The target is profilin from leotiomyceta.

Target sequence: MSWQQYIDSSLVGSGHIDQAAIVSAAGDSVWAASPGFNIQPAELKTLVAILAAAENEKGDQSAVATAQAEGIYVAGSRYVVARIDGRSIYARQGRTGICIAKTKQAFIVAHHGETHVAGNASSTTEALADYLIKVGY

Starting nanobody, numbered sequentially along the chain: EVQLVESGGGLVQPGGSLTLSCAASGFSVSLASVAWYRQAPGKKRELVAGIRSFGSTEYMDSVKGRFTISRDNAKNSVYLQMNSLRAEDTAVYYCAANEDPLSREFDYWGQGTLVTVSS

Here is the predicted structure of the unmutated complex.
Amino acid sequence: MSWQQYIDSSLVGSGHIDQAAIVSAAGDSVWAASPGFNIQPAELKTLVAILAAAENEKGDQSAVATAQAEGIYVAGSRYVVARIDGRSIYARQGRTGICIAKTKQAFIVAHHGETHVAGNASSTTEALADYLIKVGY
Amino acid sequence: EVQLVESGGGLVQPGGSLTLSCAASGFSVSLASVAWYRQAPGKKRELVAGIRSFGSTEYMDSVKGRFTISRDNAKNSVYLQMNSLRAEDTAVYYCAANEDPLSREFDYWGQGTLVTVSS
């Protein structure tokens, strides 16, 4: 499977996610993405900062605090943060939402629509993240 | 159609250097797993160096510090820089690839290029 096929089959093909992307951990390279799911470079830098802060609880927590107070932006839309823990971010916009999970070399950004269940979207996202870690990503 | 074409092999003296090239077509080397293997006469084929999609490199112990694998995405090519060559490096060198970046197996192989290290 290509990187795009991991998006299309493992994430979107699950029936729990409608758009997704896989991004380098540094946030400077999009390895694959669903058509039209255009995450902006500034949004990626913010997500990287939040994930770095969440992973290092002893360090500066201002990125996490800002995200919790102001929300996060993904592909031009604002989502209210529901949870930031360890390597993951969960955020909502009404019945839609964002699930983000970091691996060693990447992070996955998944969007679920109004007909999806957030818990299923997050479980699907976390499962792929676990697999990537297992194979060295 | 996927193709891998090796070049750059030849006769070189011990201590010398060679650069092997692997030109790929039908897929992007940046999105794939690519490796160099070698096979000396009468020996099993062995992994020399590998480079993962958006990822790290790896080397067999006997070539660490002497060989460097690299990737040029614009030319869709992978290189093996071989320095401080020794007689035991004599082999046919093969480029191998898999379009699945997460696979540890290789589906596509080049024809090989001969490297002879001889005084």

All structures and binding effects described here are predicted by computation, and none has been measured.

## Mutant 1

Problem: What do L31Q+S33N, both in the binder's CDR1 loop, do to the starting design?

Solution: The modelled interaction gets stronger, and this mutant becomes the working design. Binder Leu31 only grazes target Trp3 and Trp31, whereas the amide of Gln31 forms a hydrogen bond with the backbone of target Trp31. Ser33 has no lasting contact, and Asn33 just reaches target Tyr137. Binder Pro101 also gains packing against target Tyr6. The new hydrogen bond is a plausible reason for the gain, but neither change is tested alone.

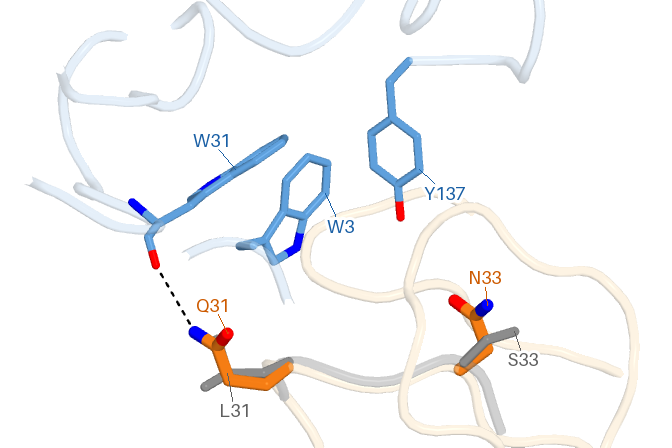
L31Q+S33N, with old side chains in gray, new ones in orange, and target Trp3, Trp31 and Tyr137 in blue. The close-ups each come from a single predicted structure, whose polar contacts are dashed; a bond that most other predictions lack is treated as absent in the text.

## Mutant 2

Problem: How does R104S, which trades a long, positive CDR3 side chain for a small polar one, fare?

Solution: It comes out ahead in the prediction and is carried forward. Neither Arg104 nor Ser104 is in regular contact with profilin, and binder Pro101 loses its packing against target Tyr6, so the contacts do not explain the gain.

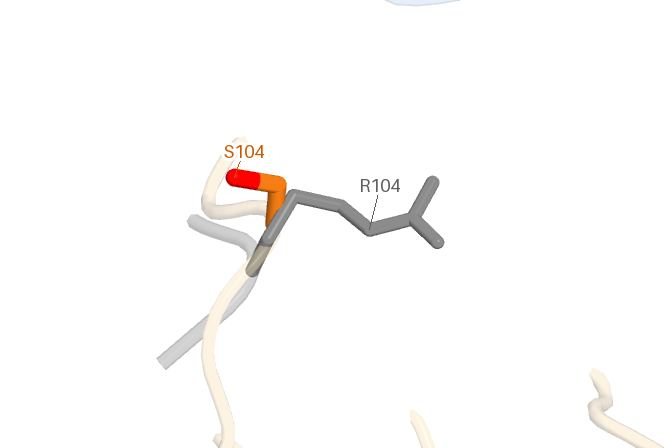
R104S, with no target residue near enough to be drawn.

## Mutant 3

Problem: What happens when L102W puts tryptophan into CDR3?

Solution: The modelled interface deteriorates sharply, so Leu102 stays. This leucine sits among target Trp3, Tyr6, Tyr131, Val135 and Tyr137, a largely hydrophobic patch where the helices at the two ends of profilin meet. With tryptophan, the binder cannot be placed reliably on the target. The large, rigid indole probably does not fit where the branched leucine does.

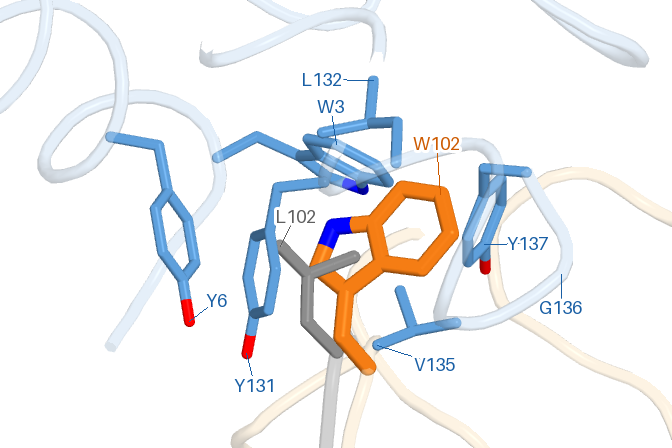
L102W laid onto the earlier pose, among target Trp3, Tyr6, Tyr131, Leu132, Val135 and Tyr137.

## Mutant 4

Problem: What is the effect of S56G+N98S, which shrink one residue in CDR2 and one in CDR3?

Solution: The pair scores above the working design, and both changes join L31Q, S33N and R104S. Binder Ser56 has a hydrogen bond to target Gln105, which Gly56 merely brushes. Position 98 has no stable contact before or after, while binder Pro101 regains its packing against target Tyr6. Since the gain comes despite a lost hydrogen bond, the loops may be settling more favorably, though neither change can be credited alone.

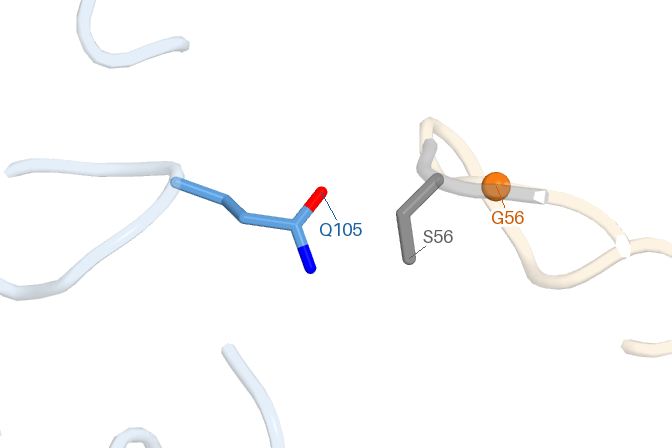
S56G beside target Gln105.

## Mutant 5

Problem: What follows from S98N+S104R, which return two CDR3 positions to their starting residues?

Solution: The mutant falls far behind in the prediction, and both serines are kept. None of the old or new side chains touches profilin consistently, so direct contacts offer no explanation. The result agrees with mutants 2 and 4, and may reflect an effect on the shape of CDR3 from one position or both.

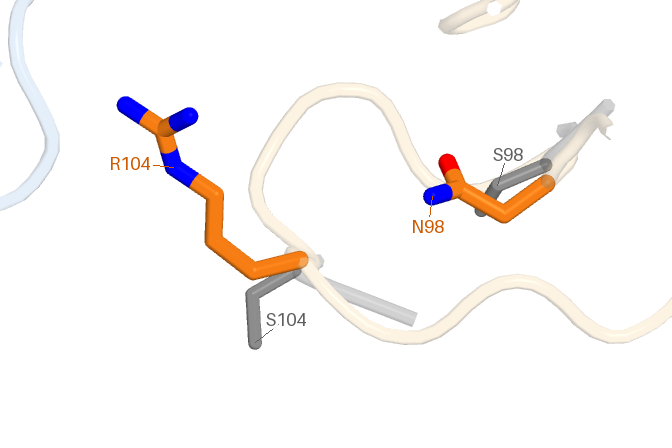
S98N+S104R, with no target residue close enough to show.

## Mutant 6

Problem: How does the design respond to S53L+L102V, in CDR2 and CDR3?

Solution: The combination is predicted to be very damaging and is dropped. Binder Ser53 makes a hydrogen bond to target Trp3 and, through its backbone, another to target Tyr137. Leu102 occupies the hydrophobic patch, where its contacts include target Leu132. The mutant has no dependable bound model. Leucine at 53 lacks the hydroxyl and valine at 102 has a shorter reach, so either could be responsible.

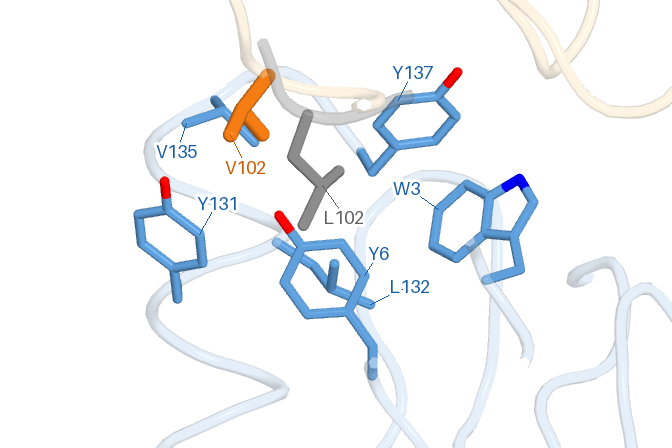
L102V placed on the earlier pose, with target Trp3, Tyr6, Tyr131, Leu132, Val135 and Tyr137.

## Mutant 7

Problem: What comes of F54R+D100V, adding a charge to CDR2 and removing one from CDR3?

Solution: The modelled interaction gets much weaker, and the working design stands. Binder Phe54 lies against target Trp3 and Trp31. Binder Asp100 forms hydrogen bonds with target Tyr6 and the backbone of target Met1, and packs against both residues. No clear binding arrangement emerges for the mutant. Arginine may suit the tryptophans less well than a phenyl ring, and valine's side chain cannot form hydrogen bonds, but the two effects cannot be separated.

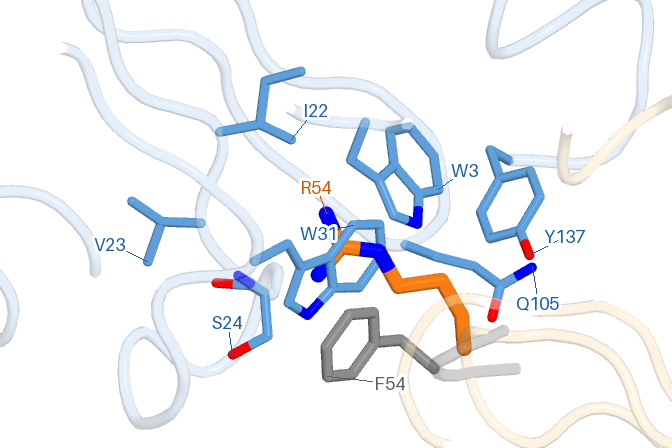
F54R laid onto the earlier pose, near target residues including Trp3, Trp31, Gln105 and Tyr137.

## Mutant 8

Problem: Where do G56S+D100Y, in CDR2 and CDR3, leave the design?

Solution: The mutant scores far below the working design and is set aside. Serine at binder position 56 earlier bonded to target Gln105, but this model is too uncertain to show whether that bond returns. Tyrosine at 100 carries its polar group much farther out than aspartate, probably too far to keep the bonds to target Met1 and Tyr6. Either change may contribute.

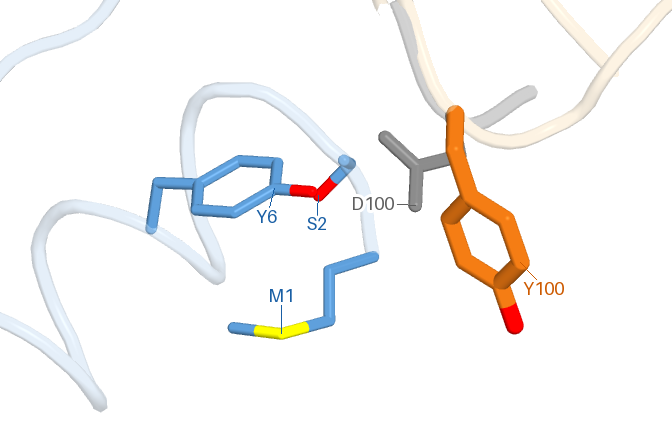
D100Y overlaid on the earlier pose, with target Met1, Ser2 and Tyr6.

## Mutant 9

Problem: What does F54W, an exchange of one aromatic residue for another in CDR2, do?

Solution: The modelled interface deteriorates badly, so Phe54 remains. Its packing against target Trp3 and Trp31 gives way to a complex with no trustworthy geometry. This single change suggests that aromatic character is not enough here, and that the size and shape of the ring matter too.

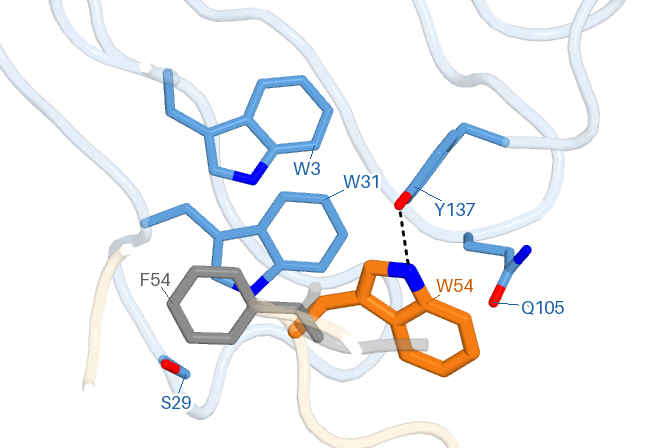
F54W with target Trp3, Ser29, Trp31, Gln105 and Tyr137.

## Mutant 10

Problem: How does Q31M in CDR1 affect the prediction?

Solution: It comes out far behind, and the binder keeps Gln31. Methionine is about as long as glutamine but has no amide to bond with the backbone of target Trp31. The mutant's placement is uncertain, so its own contacts cannot be read. Together with the leucine of the starting design, it suggests that this position benefits from a hydrogen-bonding tip more than from hydrophobic bulk.

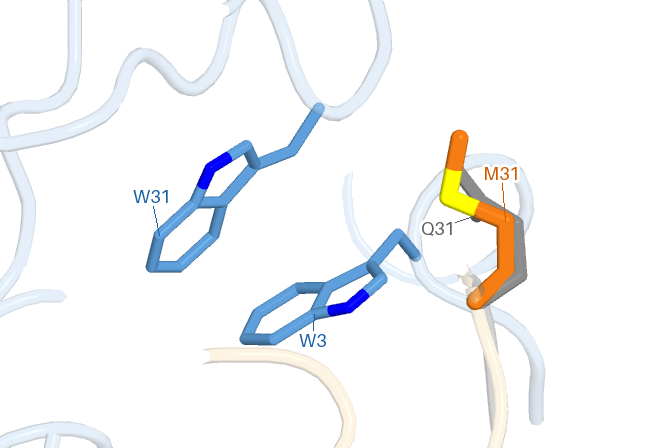
Q31M set on the earlier pose, beside target Trp3 and Trp31.

## Mutant 11

Problem: What happens when D100L+P101F place two hydrophobic side chains next to each other in CDR3?

Solution: The modelled interaction becomes far weaker, and neither change is kept. In the working design, Asp100 bonds to target Met1 and Tyr6, while Pro101 rests against target Ser2, Trp3 and Tyr6. The mutant finds no convincing position on profilin. Likely causes include the lost carboxylate, the added bulk and the loss of proline's restraint on the loop, in unknown proportions.

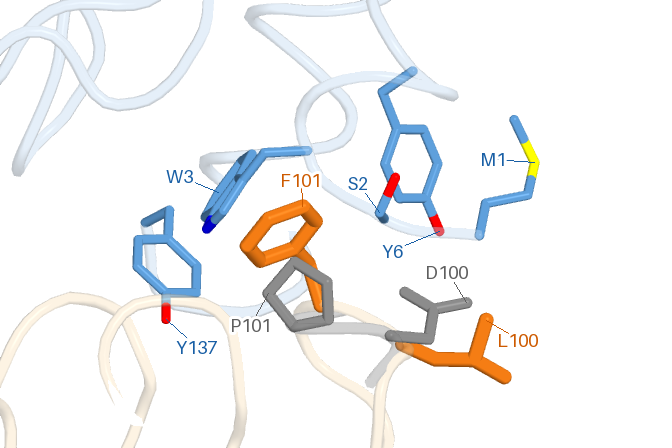
D100L+P101F laid onto the earlier pose, with target Met1, Ser2, Trp3, Tyr6 and Tyr137.

## Mutant 12

Problem: What about D100T, which keeps this CDR3 residue small and polar but makes it neutral?

Solution: It scores far below the working design, which retains Asp100. Thr100 only skims target Met1 and makes neither of aspartate's hydrogen bonds. Its neighbours are affected too: binder Pro101 loses its packing against target Tyr6, and binder Leu102 loses target Leu132. Aspartate therefore seems both to grip the start of the profilin chain and to hold the adjoining loop residues in place.

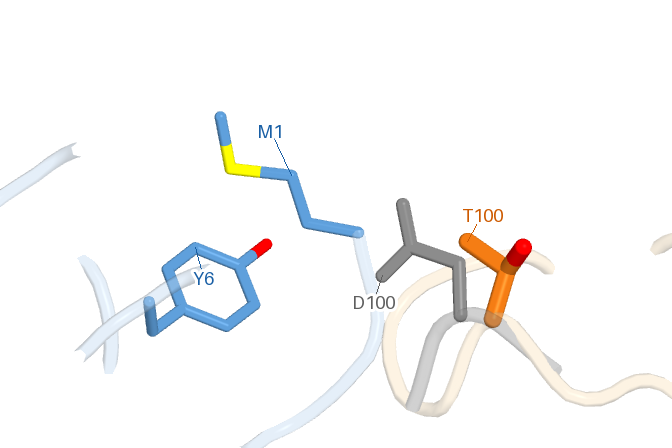
D100T beside target Met1 and Tyr6.

## Mutant 13

Problem: How does D100F, with a phenyl ring at the same position, compare?

Solution: The change is predicted to be severely damaging and is not adopted. Phenylalanine's side chain cannot reproduce the hydrogen bonds to target Met1 and Tyr6, and no reliable complex is obtained. A ring could in principle stack against that tyrosine, but nothing here suggests that stacking replaces the polar contacts.

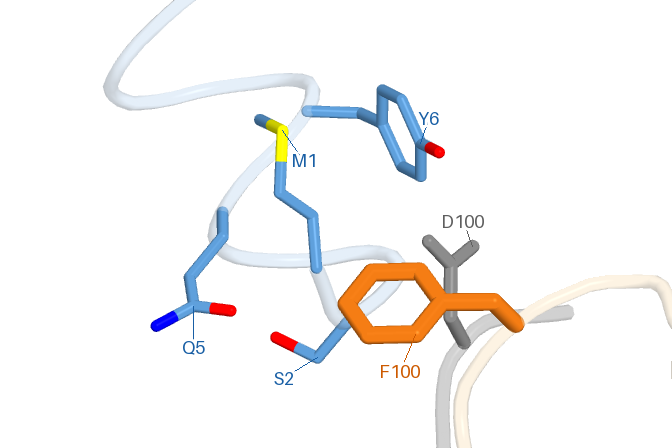
D100F placed on the earlier pose, near target Met1, Ser2, Gln5 and Tyr6.

## Mutant 14

Problem: What results from L102G, which removes a CDR3 side chain altogether?

Solution: The modelled interaction weakens greatly, and Leu102 is retained. Glycine has no side chain to offer target Trp3, Tyr6, Tyr131, Leu132, Val135 and Tyr137, and the binder's position becomes uncertain. The change probably leaves the hydrophobic patch unfilled and may also loosen the loop. With mutant 3, it points to a site that is selective about size in both directions.

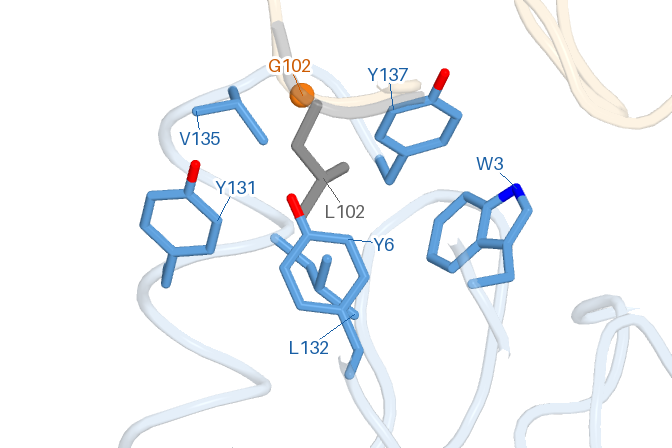
L102G among target Trp3, Tyr6, Tyr131, Leu132, Val135 and Tyr137.

## Mutant 15

Problem: What do G56A+L102P, in CDR2 and CDR3, do together?

Solution: They put the mutant far behind in the prediction and are discarded. Binder Gly56 makes only glancing contact with target Gln105, whereas Leu102 is extensively packed, and the mutant gives no credible arrangement to compare. Proline is shorter than leucine and constrains the backbone, so it is a reasonable suspect, but a cost from alanine at 56 is not excluded.

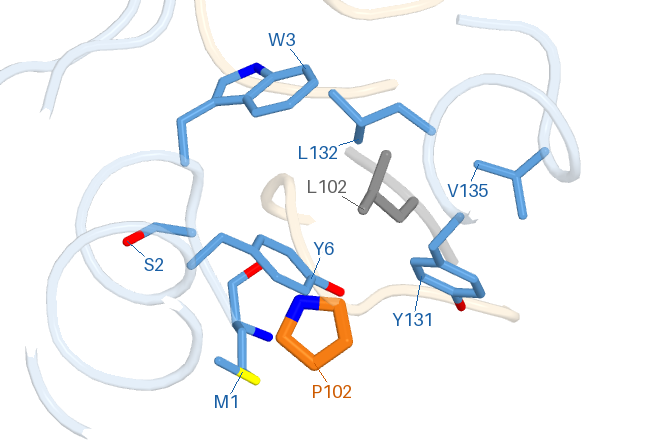
L102P overlaid on the earlier pose, with target residues including Trp3, Tyr6, Tyr131, Leu132 and Val135.

## Mutant 16

Problem: How do F54L+D100W, taking a ring out of CDR2 and putting one into CDR3, fare?

Solution: The modelled interface deteriorates steeply, leaving the working design unchanged. The mutant cannot be positioned with confidence. Leucine lacks the flat face that Phe54 offers target Trp3 and Trp31, and tryptophan lacks the carboxylate that Asp100 offers target Met1 and Tyr6. Either loss could explain the result.

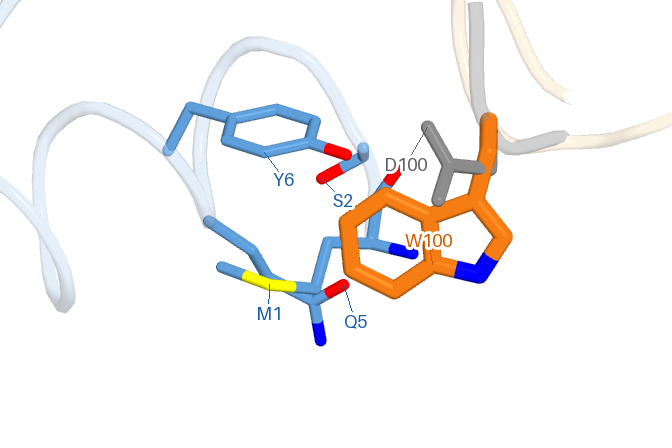
D100W laid onto the earlier pose, with target Met1, Ser2, Gln5 and Tyr6.

## Mutant 17

Problem: What is the effect of E99Q, which turns a CDR3 acid into its amide?

Solution: The change is predicted to be tolerated, scoring about level with the working design, which keeps Glu99. Both side chains make only faint contact with target Met1 and Ser2. The negative charge at this peripheral position appears to matter little, even though it sits next to binder Asp100.

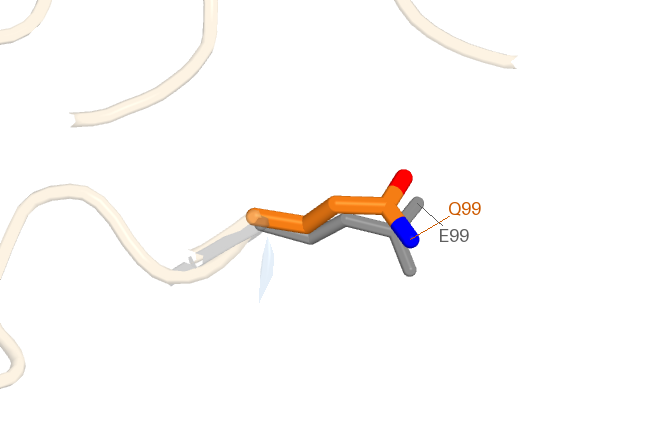
E99Q, with no target residue within drawing distance.

## Mutant 18

Problem: What happens with R52K, which swaps one positive CDR2 residue for another?

Solution: The modelled interaction gets much weaker, so Arg52 stays. Arginine lies against target Tyr137 and forms a hydrogen bond with the backbone of target Val135. Lysine keeps the packing but loses that bond, and a new one from binder Asn33 to target Tyr137 does not make up the difference. The reach and bonding geometry of the guanidinium group probably count for more than charge alone.

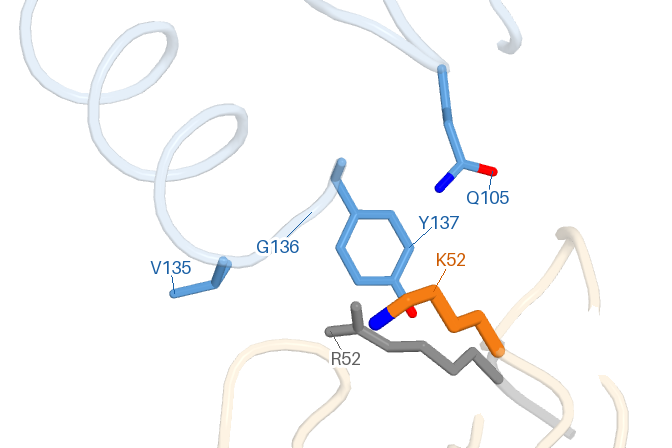
R52K with target Gln105, Val135, Gly136 and Tyr137.

## The resulting design

The best design overall is mutant 4, which carries L31Q+S33N+S56G+N98S+R104S. It scores far above the starting nanobody, and its interface is predicted with moderate confidence.

Final sequence: EVQLVESGGGLVQPGGSLTLSCAASGFSVSQANVAWYRQAPGKKRELVAGIRSFGGTEYMDSVKGRFTISRDNAKNSVYLQMNSLRAEDTAVYYCAASEDPLSSEFDYWGQGTLVTVSS

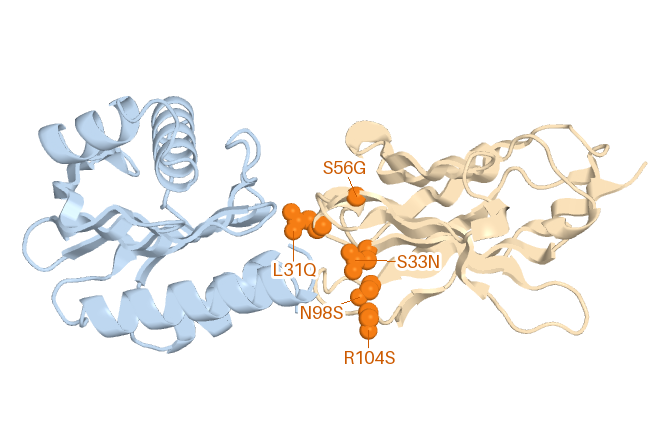
The whole final complex, with profilin in pale blue, the binder in pale orange and the side chains that differ from the start as orange spheres.

## What this profilin wants from a binder

The predictions favor a CDR3 that presents Asp100, Pro101 and Leu102 to the place where profilin's two ends meet. Aspartate supplies hydrogen bonds to target Met1 and Tyr6, and every mutant replacing it falls far behind. Proline fits against target Ser2, Trp3 and Tyr6, although it is never changed alone. Leucine provides a medium-sized hydrophobic side chain for the patch of target Trp3, Tyr6, Tyr131, Leu132, Val135 and Tyr137.

In CDR2, the models favor arginine at 52 for the backbone of target Val135, and phenylalanine at 54 for target Trp3 and Trp31. The small, polar Ser53 bonds to target Trp3 and Tyr137, though its contribution is not isolated. In CDR1, they favor glutamine at 31 for the backbone of target Trp31. Away from the main contacts, serine is preferred to arginine at binder position 104, Gly56 and Ser98 are favored as a pair, and position 99 accepts glutamate or glutamine.

The predictions argue against trading the hydrogen-bonding groups at binder positions 31 and 100 for hydrophobic ones, enlarging 54 or 102 to tryptophan, and stripping the side chain from 102. They also call for caution with seemingly conservative changes such as R52K and F54W, since this surface appears to select for shape and hydrogen-bond geometry as well as chemical class.